The target is an Enterococcaceae acetyltransferase, from the group that includes the N-acetylases of ribosomal proteins. The site lies across two helical stretches and the strands and loops beside them, including both ends of the chain shown.

Here is the target, possibly one domain of a longer protein: MTVRIEEVSQSTWRTVAALKVSESQRAFIEDNTTSLLEAAYDTSLHWVPLALYKEETIVGFAMVGAYNEQEQSIWLDRLMIDQQWQKLGLGKKFMPLLLDYLFCHWTVEKIYLSAHKENKAIFSFYTAFGFRHTQQTDPENGELIMVYKKTTATEPF

And here is the starting minibinder, 77 residues long: NNIDYKKLYAEYTKESFDELVEKVDEMSEEELKTELEKSKIFDEAGDMALDDGKHKMAMFFYMQFVKRVNLLEEALQ

Predicted starting complex, target first:
């Protein structure tokens, strides 16, 4: 099973826009069409929408950006897997790819993300991959903010 | 079936993947399939490290698994 990420393009954006989460998740996850419009029109933040592939099939979406050079921080602003592809362990494969993408394209020390406080499962997932709560909320939407710090994770050896 | 993932991590080098990249174009279909099967050890090691709360090691192993599978399956096309 191969996995890869690729920037959303003219040939892929409709497929990305059509990806869906479950009805219970819709309260927590912004529609991909809105995210694509944010990338197109909120250009000062330099959002990069990413298609997530399993084999030749687009199965998910991520969006990264809002790089701050002085803090060396960037946002992983969106991450979703289509409902039909969930619970197959794909998140465990895409998370390392996304972090590698960020470290390869920017000088990054901190990766921020946020999620709705009632989305308990996603916090467990991010915590397993080394994200930690910041005790802060996004003032615009009330979401809880987590951070991955490149330099604070030590090798156990 | 007991992978010593800490030993695997300690002995793994960047050169191991680079060596595979150098030889992949010369490998037979049978050799490629054998190497693809061997690569599953990294996915298993990733799962074990993740269960132990060793998130950096888990991400390292999953990344090695993904890179090897992508390389080997492309060569099989």
């Amino acid at each position: 099973m191969t996995v890869r990420i690729e920037e959303v393009s003219q040939s892929t954006w409709r497929t990305v826009a059509a990806l869906k989460v479950s009805e219970s998740q819709r309260a927590f996850i912004e529609d991909n069409t809105t995210s694509l419009l944010e990338a197109a029109y909120d250009t000062s933040l330099h959002w990069v929408p990413l298609a997530l592939y399993k084999e030749e099939t687009i199965v998910g979406f991520a969006m990264v950006g809002a790089y701050n050079e002085q803090e060396q921080s960037i946002w992983l602003d969106r991450l979703m897997i289509d409902q039909q592809w969930q619970k197959l362990g794909l998140g465990k494969k895409f998370m390392p790819l996304l972090l590698d993408y960020l470290f390869c394209h920017w000088t990054v020390e901190k990766i921020y993300l946020s999620a709705h406080k009632e989305n308990k499962a996603i916090f467990s997932f991010y915590t397993a991959f080394g994200f930690r709560h910041t005790q802060q909320t996004d003032p615009e939407n009330g979401e809880l903010i987590m951070v991955y710090k490149k330099t604070t994770a030590t090798e156990p050896f | 079936n007991n992978i010593d993932y800490k030993k695997l991590y300690a002995e793994y080098t960047k050169e191991s993947f680079d060596e595979l990249v150098e030889k992949v174009d010369e490998m037979s279909e049978e050799e490629l399939k054998t190497e693809l099967e061997k690569s599953k050890i990294f996915d298993e090691a990733g799962d074990m490290a993740l269960d132990d709360g060793k998130h950096k090691m888990a991400m390292f192993f999953y990344m090695q698994f993904v890179k090897r599978v992508n390389l080997l399956e492309e060569a099989l096309q």

The binder's fourth helix lay across a hydrophobic patch around target Pro96, Leu97 and Phe129, while its third helix presented acidic side chains to target Lys92 and Lys93. Every structure and every shift in binding described here was computed, not measured.

## Design 1: positions 66 and 70

Val66Tyr and Asn70Trp came first, and together they scored far below the starting sequence. On the fourth helix, binder Val66 had nestled against target Val3, Lys93 and Leu97, while Asn70 touched target Thr2 and hydrogen-bonded to the Val3 backbone. The variant could not be placed reliably, perhaps because two large rings crowded this close approach.

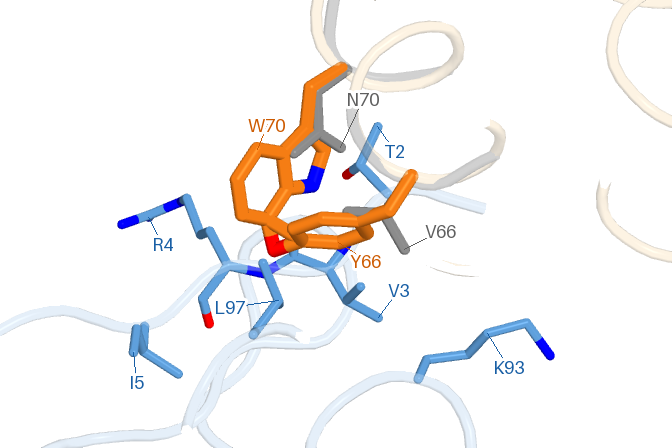
Val66Tyr and Asn70Trp laid onto the earlier pose near target Thr2, Val3, Lys93 and Leu97, with old side chains gray, new ones orange and target residues blue. The close-ups each come from a single predicted structure, whose polar contacts are dashed; some don't hold up in repeat predictions, and the text doesn't count them.

## Design 2: positions 32 and 55

Leu32Lys with His55Tyr was computed to be strongly unfavorable. Binder His55 had rested against target Phe129, Gly130 and Ala153, whereas Leu32, on the third helix, had no lasting target contact. No dependable complex emerged; tyrosine may have fitted poorly, or lysine may have disturbed the binder's fold.

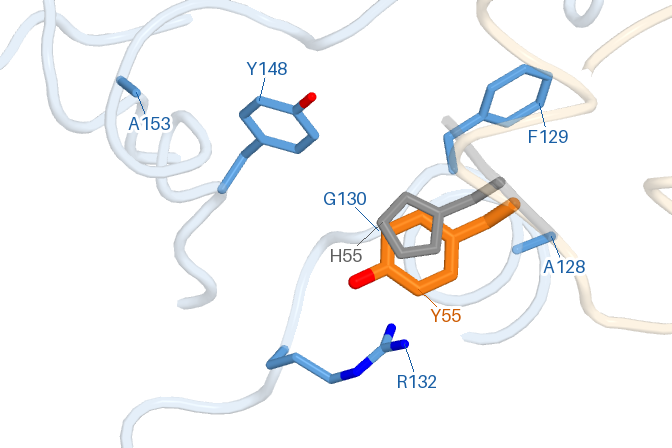
His55Tyr beside target Phe129, Gly130 and Ala153.

## Design 3: position 66

Val66Ile came out ahead in the prediction, and this design became the parent sequence, the one on which further changes were made. Isoleucine kept valine's contacts with target Val3 and Lys93, though not, in this model, Leu97. Its extra carbon may have filled the space better while preserving a branched shape, but no new contact explained the gain.

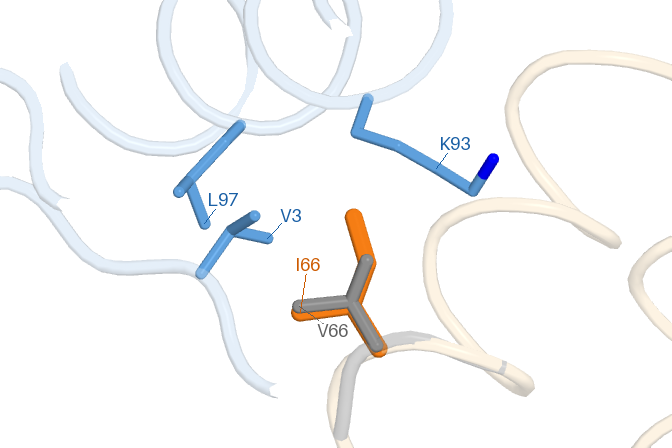
Val66Ile among target Val3, Lys93 and Leu97.

## Design 4: positions 56 and 66

With Lys56Leu and Ile66Tyr, the modelled interface deteriorated sharply. Binder Lys56 had hydrogen-bonded to target Thr151, which a leucine side chain cannot do, and Ile66 had sat against target Val3 and Lys93. Once again a design containing Tyr66 found no convincing placement, although the two changes could not be separated.

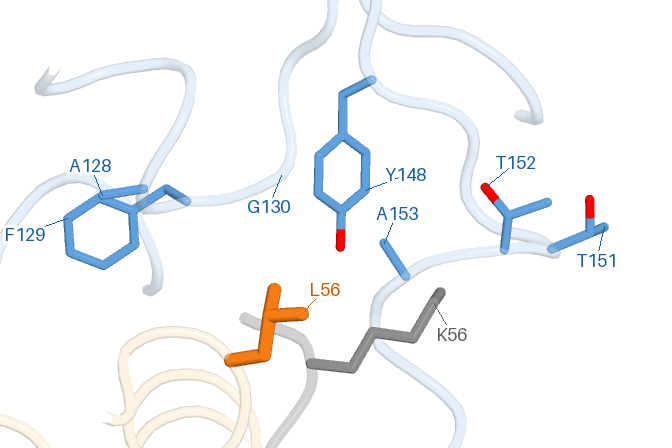
Lys56Leu near target Thr151, Thr152 and Ala153.

## Design 5: positions 63 and 66

Met63Ile plus Ile66Phe gave a much poorer predicted binder. In the parent sequence, Met63 lay along target Pro96, Leu97 and Asp100, one helical turn from binder Ile66. The new arrangement was uncertain; a stiff branch replacing flexible methionine, or a ring at 66, could each have spoiled the fit.

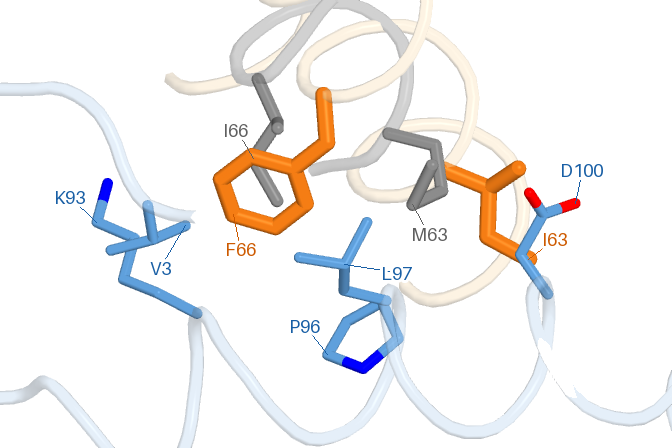
Met63Ile and Ile66Phe with target Val3, Lys93, Pro96, Leu97 and Asp100.

## Design 6: position 43

Asp43Val, on its own, scored far below the parent sequence. Binder Asp43 had formed a salt bridge from the third helix to target Lys93, and with uncharged valine there the binder had no reliable position. The charge pair was probably an anchor.

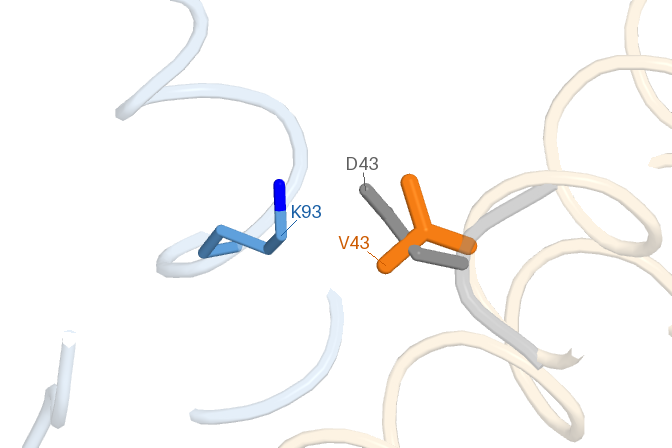
Asp43Val laid onto the earlier pose beside target Lys93.

## Design 7: positions 14 and 15

Lys14Glu and Glu15Gly were computed to be favorable, and both entered the parent sequence. These binder loop positions made no persistent contact with the target before or after, so the contacts offered no explanation. Glycine may have eased a turn, but either change could have been responsible.

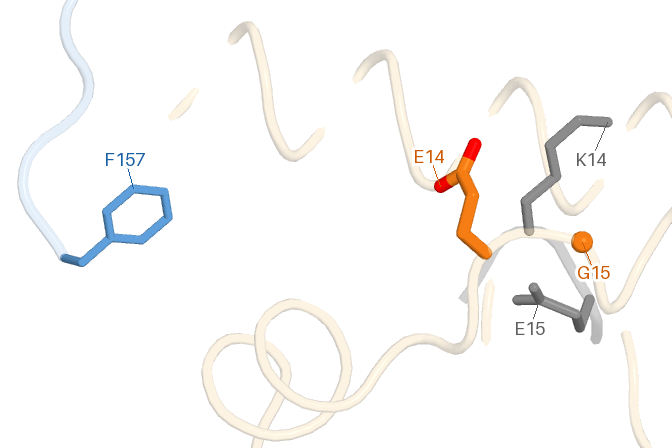
Lys14Glu and Glu15Gly, shown with target Phe157.

## Design 8: positions 43 and 73

The pair Asp43Leu and Glu73Ile came out far behind in the prediction. Binder Glu73 had touched target Thr2, and binder Asp43 had paired with target Lys93. The variant yielded no trustworthy complex, and judging from Asp43Val, losing the salt bridge may have been enough.

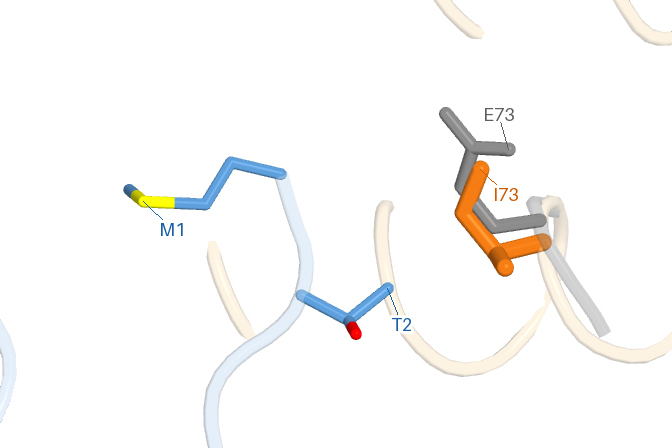
Glu73Ile laid onto the earlier pose near target Met1 and Thr2.

## Design 9: position 66

Ile66Gly made a far poorer predicted binder. In this parent's model, Ile66 met target Val3, Lys93 and Leu97; without its side chain, the binder's placement became uncertain. Glycine presumably left a gap and may also have loosened the helix.

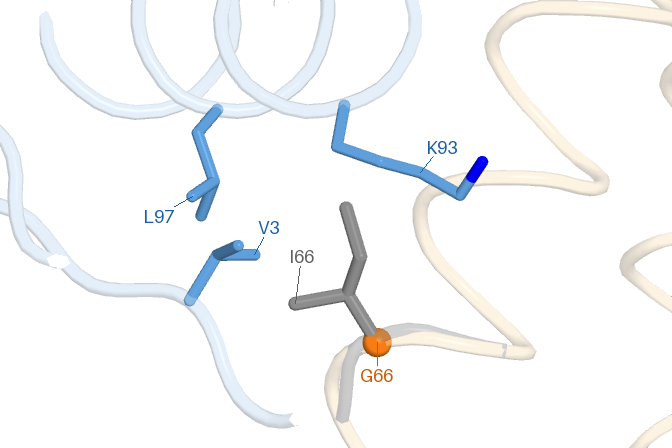
Ile66Gly laid onto the earlier pose among target Val3, Lys93 and Leu97.

## Design 10: positions 9 and 70

After Tyr9Lys and Asn70His, the modelled interface deteriorated greatly. On the binder's first helix, Tyr9 had leaned on target Phe157, a contact lysine did not keep. Binder His70 only grazed target Thr2 and lacked asparagine's hydrogen bond to the Val3 backbone. The disturbance seemed to spread: binder Lys56 lost a hydrogen bond to the backbone of target Lys150, and binder Glu73 left target Thr2.

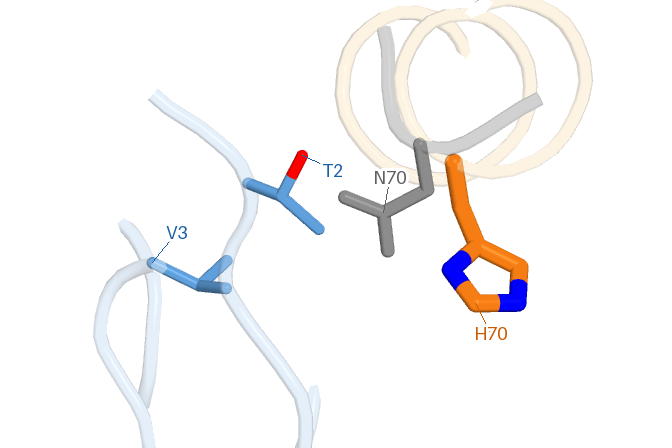
Asn70His beside target Thr2 and Val3.

## Design 11: positions 56 and 57

Lys56Tyr with Met57Glu scored above the parent sequence, and both changes were carried forward. Binder Lys56 had touched target Ala153 and Glu155, with hydrogen bonds to Lys150 and Glu155; tyrosine instead lay against target Thr154 and Phe157. That phenylalanine changed partners, losing binder positions 9 and 57 and also gaining Met59 and Met63, while Glu57 made no stable contact. Gathering the target's terminal ring into a hydrophobic cluster plausibly helped, though neither change was tested alone.

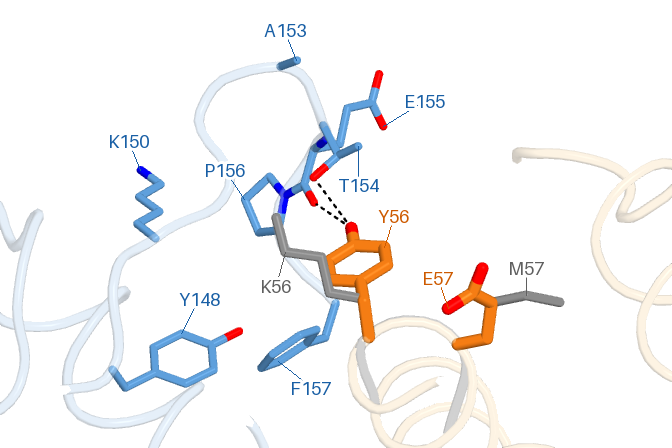
Lys56Tyr and Met57Glu near target Lys150, Thr154, Glu155 and Phe157.

## Design 12: position 50

Leu50Tyr was computed to be unfavorable. From the binder's third helix, both side chains reached target Lys92, Ala128 and Phe129, so no lost contact accounted for the decline. Perhaps compact leucine suited that surface better than a longer ring with a polar tip.

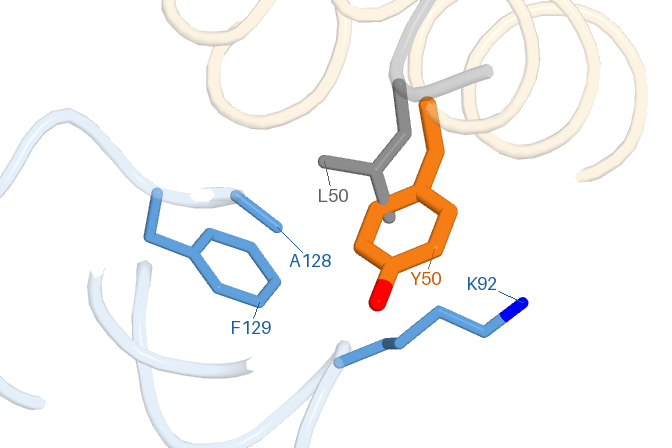
Leu50Tyr against target Lys92, Ala128 and Phe129.

## Design 13: positions 43 and 62

Combining Asp43Gln and Tyr62Trp left the design far behind in the prediction. Binder Tyr62 had occupied the middle of the site, among target Lys92, Lys93, Pro96 and Phe129. No credible binding arrangement remained. Tryptophan may have been too large, and glutamine, although polar, lacked the charge for the salt bridge to target Lys93.

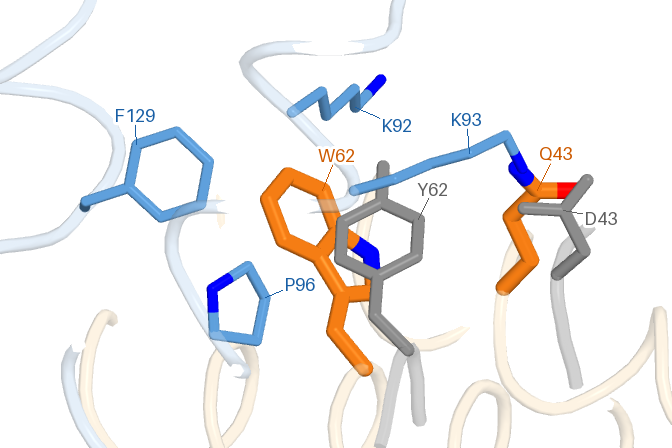
Asp43Gln and Tyr62Trp with target Lys92, Lys93, Pro96 and Phe129.

## Design 14: positions 14 and 66

Glu14Met together with Ile66Met scored far below the parent sequence. Binder Glu14 had no regular target partner, whereas Ile66 pressed on target Val3 and Lys93. The variant could not be positioned with confidence. Losing the branched shape at 66 seemed the likelier cause, but the loop change may have contributed.

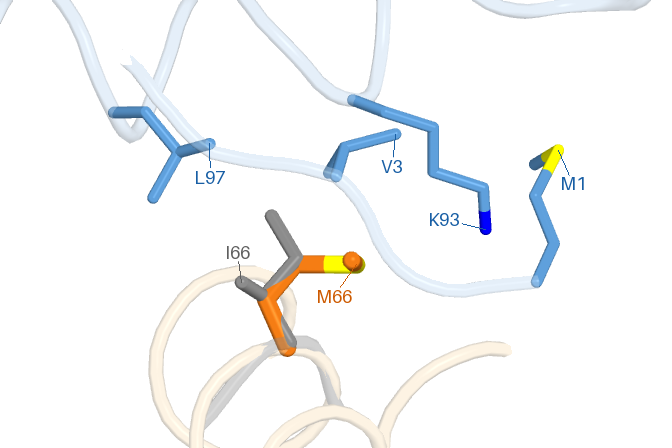
Ile66Met near target Met1, Val3, Lys93 and Leu97.

## Design 15: positions 56 and 63

Tyr56Asp and Met63Glu were computed to be highly unfavorable. Both original binder residues had touched target Phe157, and Met63 also covered target Pro96, Leu97 and Asp100. The prediction settled on no clear complex. Acidic groups would be costly to bury here, and target Asp100 could have repelled the new glutamate.

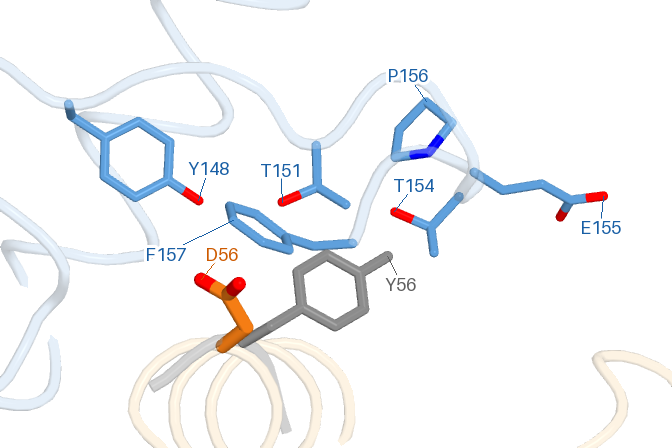
Tyr56Asp laid onto the earlier pose near target Thr154, Glu155 and Phe157.

## Design 16: position 65

With Phe65Pro, the modelled interface deteriorated severely. Binder Phe65 had lain against target Lys93, and proline did not. Binder Tyr62 also lost target Lys93 and Pro96, and binder Leu50 lost target Lys92. Proline cannot donate a backbone hydrogen bond, so it probably distorted the fourth helix.

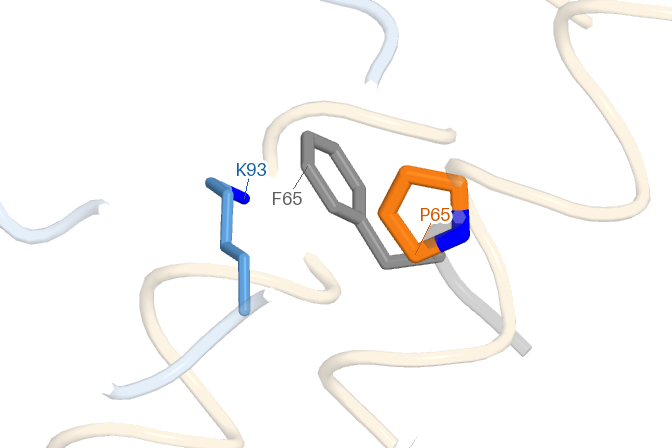
Phe65Pro beside target Lys93.

## The resulting design

The best design carried Lys14Glu, Glu15Gly, Lys56Tyr, Met57Glu and Val66Ile. It was a far better predicted binder than the start, with a confidently modelled interface.

Its sequence was: NNIDYKKLYAEYTEGSFDELVEKVDEMSEEELKTELEKSKIFDEAGDMALDDGKHYEAMFFYMQFIKRVNLLEEALQ

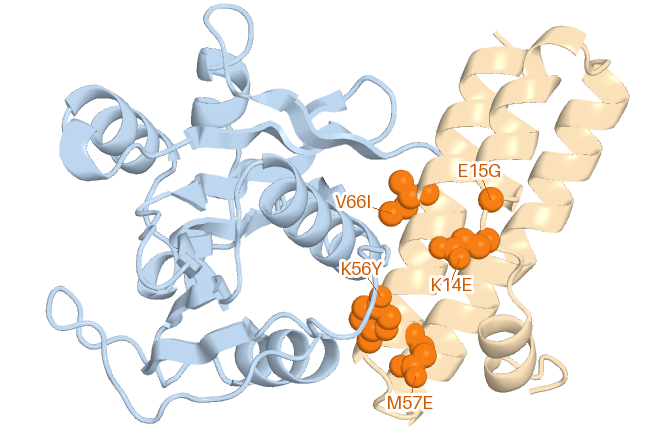
The whole final complex, with the target pale blue, the binder pale orange and side chains that differ from the start as orange spheres.

So what did this target want? The predictions favored a hydrophobic face, formed by binder Leu50, Met59, Tyr62 and Met63, over the patch around target Pro96 and Phe129. Beside it, binder Asp43 and Asp47 paired with target Lys93 and Lys92, although Asp47, like Met59, was never varied. Near the target's N-terminus, they favored a compact, branched isoleucine at binder position 66 and a hydrogen-bonding asparagine at 70. Near its C-terminus, they favored binder Tyr56 against target Phe157, in company with Glu57.

The predictions argued most directly against removing the acid at binder position 43, or placing tyrosine at 50, proline at 65 or glycine at 66. Paired changes suggested, less certainly, avoiding rings or methionine at 66, larger side chains at 62 and 70, and acids at 56 and 63.